# Variants of a minibinder against a phage regulatory CII family protein

The target is a phage regulatory CII family protein from Oceanospirillaceae.

Target sequence: MGSRAREHDGGTLSLSQACYHAVYEFEGKAAAVAEAIGINPRTLANKLNANVTTHLLNADEAAAIGQVTRDPRILSALCHEMGATWHWLDEVREAPGDIDVLGHGASVMDAANQSIQELVKALEDGRVDSQEARRIKAAVHDAQRQLRMLNTLAERFMG

Starting binder: SKLTVAATLALIQLIMMSFEQPAEEFFANPGDEESKKKVKKYIKRALKYLKISMNLQEDYLKEKGIKDKELQKRLKDIKKFVKKMEKILN

A model of the two together, with the target as the first chain:
């Protein structure tokens, strides 16, 4: 069995599996995606084939497939294996409505909640190792990134 | 309605500004009781502002008659989280 198939364990696709589905569900399939990312369609098909061991999809190619297809399963597959999460860095809408602003505000609050949860866990055990500190810092920085996007969105909403 | 959005943004900004420095101080000296007390105080303040923001957004949705089920569920879940954290910290 190809290693790509074994990487799927019931709810989260491997990066290779996510790329396979993203490519073959895209309009024009492997031919269109290969043209868009600048590689031979046959080479792409081999790289996505779990049974082919002579052609492997590299990280730059996975990122390129992700850019062309914008399939969320690619980012989910990568982030979940690293113990991380993701969100689109939305282009700030030129004329946002109030739901756009409130929805992103909820996203900032969700990020803040994740930071709070990590800090509460650290307070409960009374110790912070280097891994915990990195997780908490990452959560805080993610919340700050979300806040910067929200500030721009709100400025456009208010005029 | 613009006032409600602006108030929500200001509260979120206050939460985020309050969040970073206490976290960094705690990481630098996690065994220090004063740092621990500071972090607890910060978290309690952040939870207070989250509750205020949730109430403002819920009131806005009701006032405008907006029936966005996904947003309503997210706000409800955030409220439940806040209550859970308050319980743990007491």
């Amino acid at each position: 069995m190809g290693s790509r198939a074994r990487e799927h364990d019931g709810g989260t696709l491997s990066l290779s599996q996510a790329c396979y589905h993203a490519v073959y569900e895209f309009e024009g399939k492997a031919a269109a995606v290969a043209e868009a990312i600048g590689i031979n369609p046959r080479t792409l098909a081999n790289k996505l084939n779990a049974n082919v061991t002579t052609h492997l999809l590299n990280a730059d190619e996975a990122a390129a497939i992700g850019q062309v297809t914008r399939d969320p399963r690619i980012l989910s597959a990568l982030c979940h294996e690293m113990g991380a999460t993701w969100h689109w860095l939305d282009e700030v809408r030129e004329a946002p409505g109030d739901i756009d602003v409130l929805g992103h505000g909820a996203s900032v609050m969700d990020a803040a909640n994740q930071s709070i949860q990590e800090l509460v866990k650290a307070l409960e055990d009374g110790r912070v190792d280097s891994q915990e500190a990195r997780r908490i810092k990452a959560a805080v920085h993610d919340a700050q990134r979300q806040l910067r996007m929200l500030n721009t969105l709100a400025e456009r909403f208010m005029g | 309605s613009k006032l409600t959005v602006a108030a929500t943004l200001a509260l979120i900004q206050l939460i985020m500004m309050s969040f970073e420095q206490p976290a960094e101080e705690f990481f630098a000296n996690p065994g220090d009781e004063e740092s621990k007390k500071k972090v607890k105080k910060y978290i309690k303040r952040a939870l207070k502002y989250l509750k205020i923001s949730m109430n403002l957004q819920e009131d806005y949705l009701k006032e405008k008659g907006i029936k966005d089920k996904e947003l309503q569920k997210r706000l409800k879940d955030i409220k439940k989280f806040v209550k859970k954290m308050e319980k743990i910290l007491n």

Every structure described here, and every gain, loss or lack of change in binding, is computed rather than measured.

## Contacts along the three binder helices

The first mutant, F26I/L47M, likely binds neither more tightly nor more loosely than its parent, the starting design. In helix 1, I26 keeps the phenylalanine's contacts with target A122 and V128 but loses L123. In helix 2, M47 only grazes target I116, against which the leucine rests. Both side chains remain hydrophobic, which may soften these losses. Only a predicted improvement replaces the parent, so neither swap is kept.

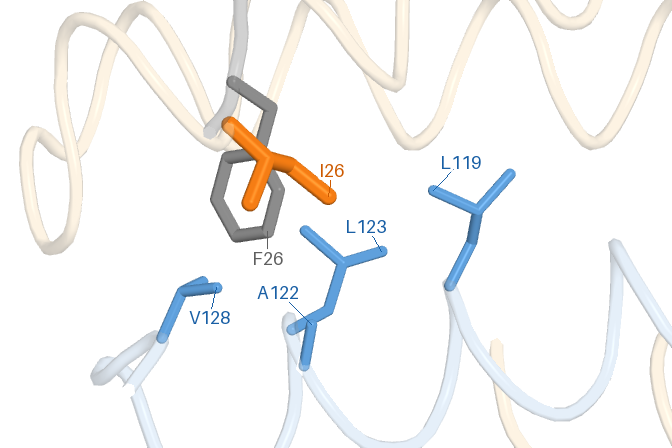
F26I beside target L119, A122, L123 and V128, with the old side chain in gray, the new one in orange and target residues in blue. Throughout, dashed lines are the polar contacts of just the one model drawn; a bond that most other predictions lack is treated as absent in the text.

When E20L/L89Y is modeled, the complex is destabilized. Binder E20 forms a hydrogen bond with target Q144, whereas leucine can only lie against Q144 and V140. Y89 touches target V120, as L89 does. Binder Q13 also loses its hydrogen bond to target N151. The missing polar contacts are a plausible cause, but the two swaps cannot be judged separately.

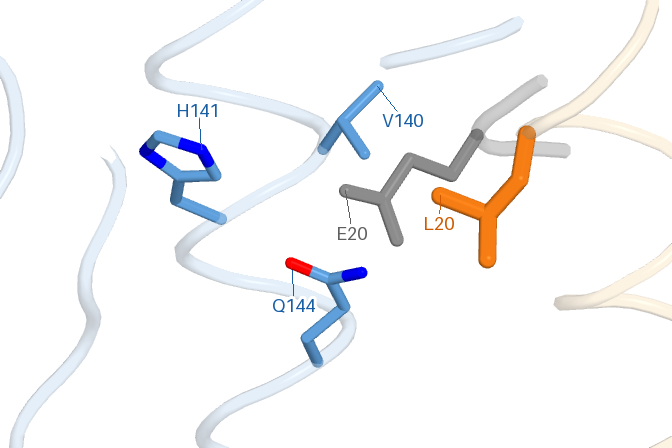
E20L with target V140, H141 and Q144.

The R74E mutant is predicted to be a weaker binder than the parent. From helix 3, the arginine forms a salt bridge with target D110, donates hydrogen bonds to target S107 and the G103 backbone, and leans on A106. Glutamate retains only the A106 contact, and binder I78 also loses touch with D110. The swap probably costs twice, dismantling a polar network and placing a negative charge near an aspartate.

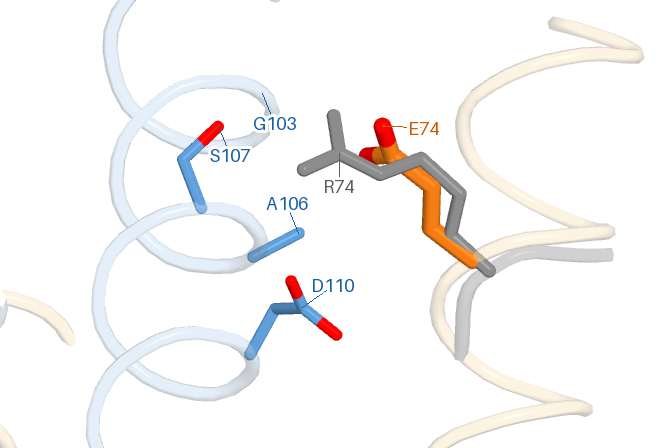
R74E with target G103, A106, S107 and D110.

With I43V, predicted binding stays put. In helix 2, isoleucine reaches target L119 and V120, while valine, one carbon smaller, keeps only L119. The bond between binder Q13 and target N151 disappears again, which suggests that it is dispensable.

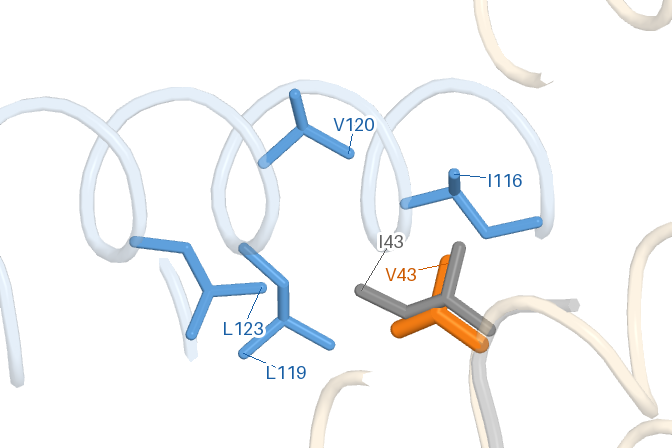
I43V with target I116, L119, V120 and L123.

I88F likely makes the binder neither tighter nor looser. Near the end of helix 3, either side chain lies against target V120 and E124, so the larger ring finds no new partner.

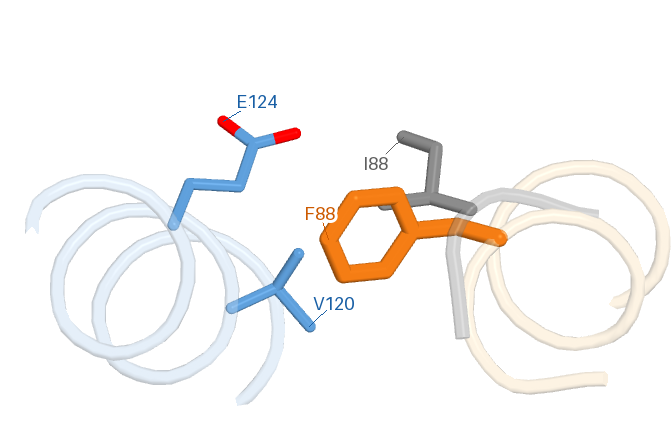
I88F with target V120 and E124.

When L89Q is modeled, the stability of the complex is essentially unaffected. Leucine rests on target V120 and glutamine scarcely reaches it, so this hydrophobic contact at the binder's tip appears to contribute little.

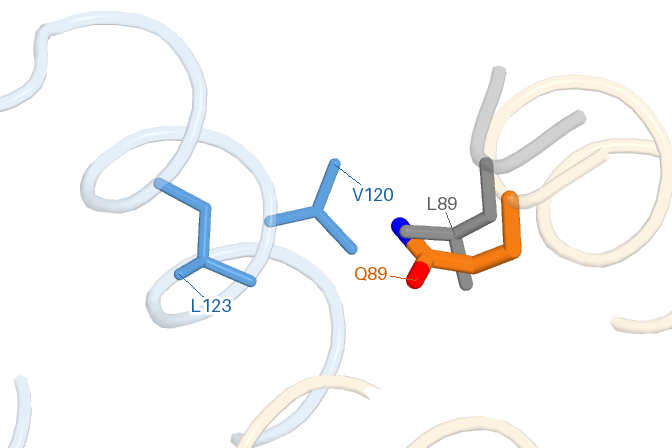
L89Q with target V120 and L123.

## The middle of helix 1 and the neighboring helices

The I12S mutant is predicted to be a far stronger binder than the parent. Isoleucine sits against target G105 and V108, while serine touches only V108. Nearby, binder T4 gains a contact with target L102, and binder V5 with target D98 and A154. Binder K2 and L71 lose target F157 and L102 respectively, and binder Q13 loses its bond to N151.

Glycine has no side chain, so a bulky, branched residue facing G105 lies close to the target's backbone. It may prop the helices apart, with serine letting the start of helix 1 settle closer. I12S becomes the parent.

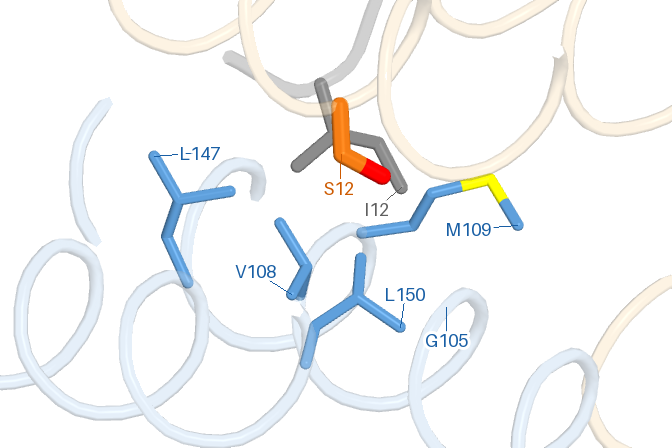
I12S with target G105, V108, M109, L147 and L150.

With S1N/F19T, computed binding holds level with the new parent. Binder S1 touches target D98, whereas N1 only skims D98 and F157. The F19 ring meets target A112, S115 and L119, but threonine merely brushes the first two. Binder P22 and F26 pick up L119, and F26 also gains target I136, while binder T4 and E20 lose packing against target L102 and Q144. These gains and losses may cancel.

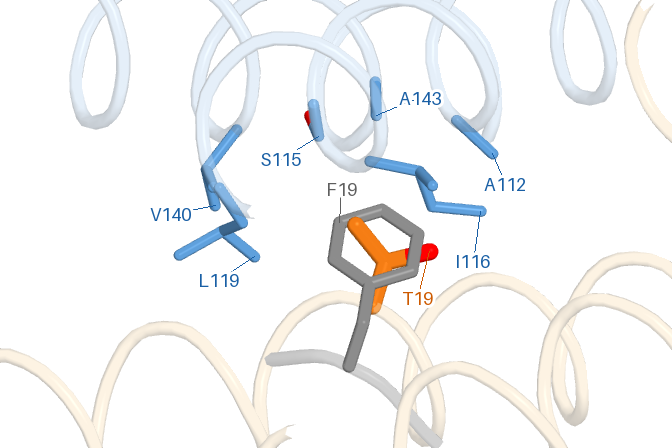
F19T with target A112, S115, I116, L119, V140 and A143.

L89M likely leaves the binder no tighter or looser. In this parent, leucine already makes only glancing contact with target V120, and methionine does the same. Binder I43 loses target I116 without evident cost.

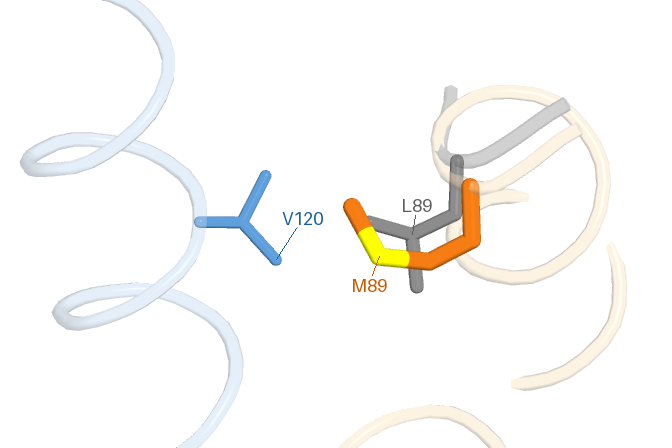
L89M with target V120.

When F19V/L50E is modeled, the complex is stabilized. V19 exchanges the ring's contacts with target A112, S115 and L119 for one with I116. In helix 2, E50 preserves the leucine's contact with target M109 and adds a hydrogen bond to N113. Binder I15 also gains M109, while binder E20 loses some packing against target Q144.

Glutamate seems suited to this spot, since its methylene groups can lie against methionine while its carboxylate accepts a bond from asparagine. Neither swap is tested alone, however, so the credit belongs to the pair. Both join I12S in the parent.

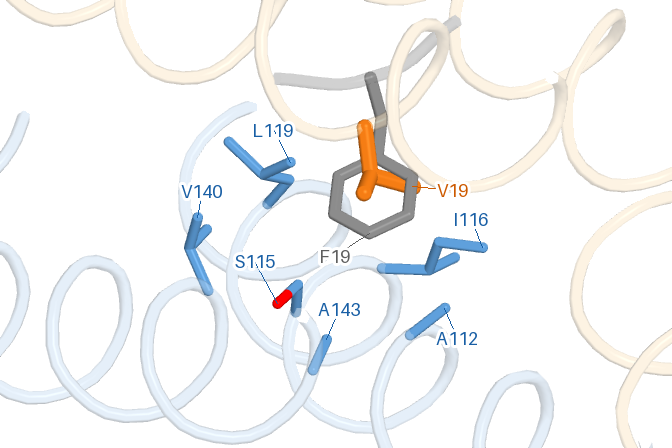
F19V with target A112, S115, I116, L119, V140 and A143.

## Toward the two ends of the interface

The Q57F/I66V mutant is predicted to bind no differently from the parent. In helix 2, Q57 touches target L102 and forms a hydrogen bond with its backbone. Phenylalanine gives up that bond but spreads across target L102, G105 and M109. In the loop, V66 loses the isoleucine's hold on target I99, which binder Y60 takes up. Binder S1 gains a backbone hydrogen bond to target D98, and binder I78 loses target D110. The exchange appears to be about even.

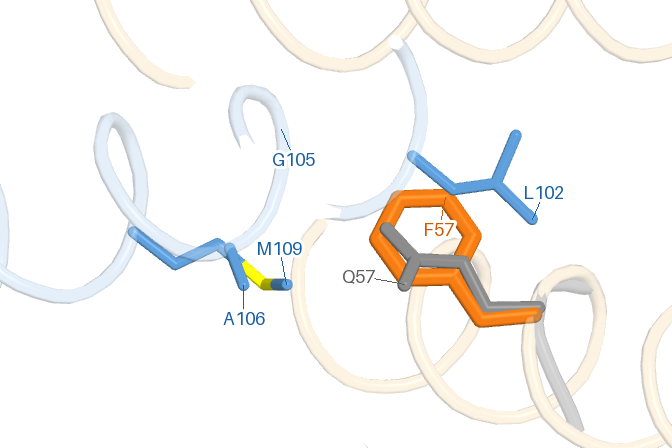
Q57F with target L102, G105, A106 and M109.

With F26H, predicted binding stays where it is. Like isoleucine before it, histidine keeps target A122 and V128 and lets go of L123, suggesting that this position need not reach all three. Binder L89 also loses contact with target V120.

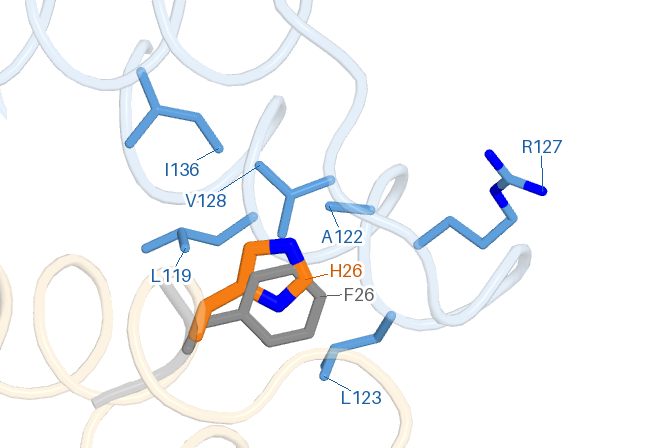
F26H with target L119, A122, L123, R127, V128 and I136.

L9A likely neither tightens nor loosens binding. The helix 1 leucine lies against target L150 and N151, whereas alanine barely reaches those residues and A154. The contacts do not explain why this loss is tolerated.

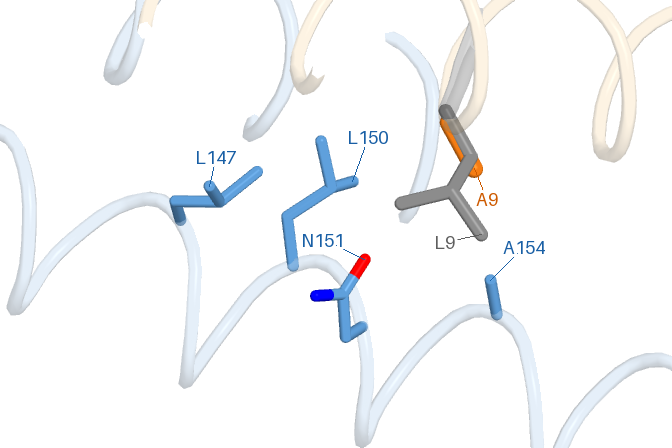
L9A with target L147, L150, N151 and A154.

When P22A is modeled, the complex becomes more stable. Both proline and alanine only graze target L119, so the effect is probably indirect. Binder F26 gains target L119 and I136, and binder L47 gains target I116, though binder F27 loses target V128. Proline restricts the backbone and lacks the amide hydrogen used in helical hydrogen bonds, so alanine may let the end of helix 1 seat F26 more fully. The swap joins the parent.

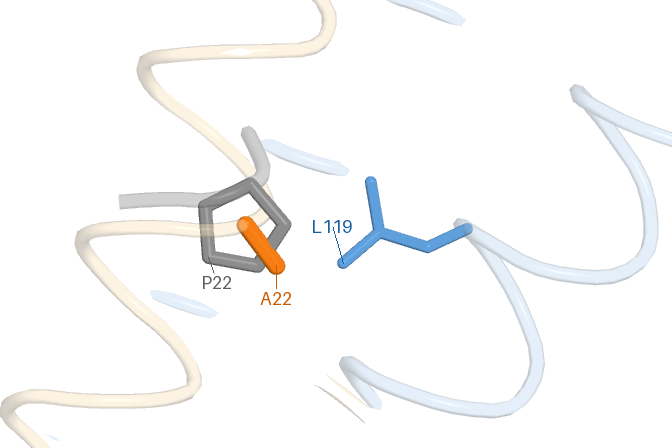
P22A with target L119.

The I66T mutant is expected to bind about as well as this parent. Threonine, like valine, makes no lasting contact with target I99. Binder K40 gains a contact with target L123, and binder K64 forms a salt bridge with target D98, which may compensate. The swap is not kept.

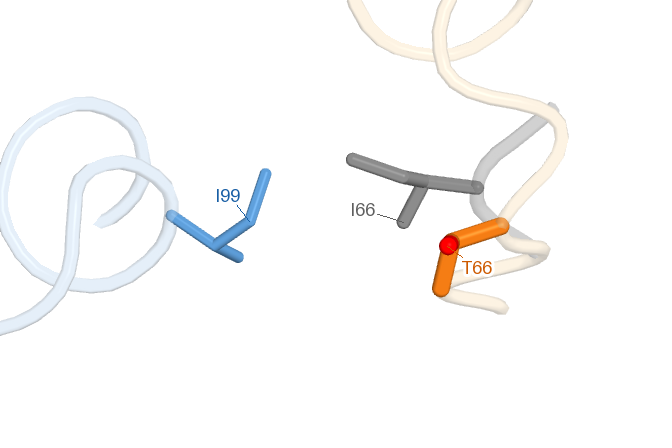
I66T with target I99.

## The interface as a whole

The best design is I12S/F19V/P22A/L50E, which is predicted to bind far better than the starting design and has a confidently modeled interface.

Final binder: SKLTVAATLALSQLIMMSVEQAAEEFFANPGDEESKKKVKKYIKRALKYEKISMNLQEDYLKEKGIKDKELQKRLKDIKKFVKKMEKILN

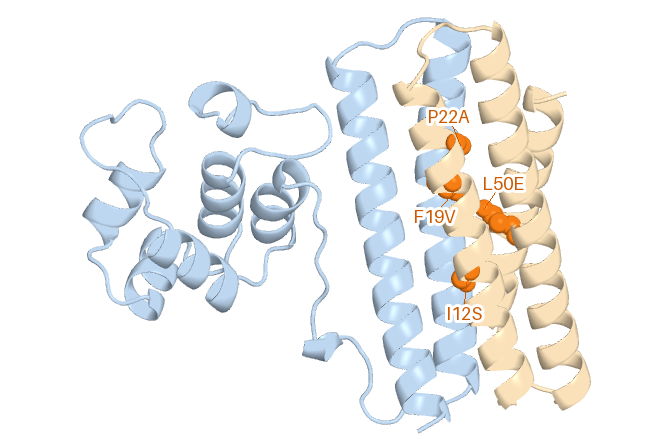
The final complex, with the target in pale blue, the binder in pale orange and the side chains changed by I12S/F19V/P22A/L50E as orange spheres.

The predictions favor a long hydrophobic face. On helix 1, binder V5 meets target V101, A154, F157 and M158, and binder M16 meets target A143 and L147. Binder F26 and F27 cover a patch that includes target L119, V128 and I136, while binder I43, L47, F81 and M85 gather around target I116. Of these, V5, M16, F27, F81 and M85 are never varied, so their importance is inferred from contacts alone.

Along helix 1, the predictions favor modest size and a regular backbone. The clearest preference is for a small serine at binder position 12, opposite target G105 and V108, followed by alanine over proline at 22. Valine at 19 is favored together with glutamate at 50, which reaches target N113. The other polar groups to preserve are binder R74, facing target S107 and D110, and probably binder E20, facing target Q144.

Binder positions 9, 26, 43, 66 and 88 tolerate the swaps tried, and 89 accepts glutamine or methionine, all without predicted gain. The models argue against a bulky isoleucine at 12, proline at 22, a reversed charge at 74, and leucine at 20 combined with tyrosine at 89.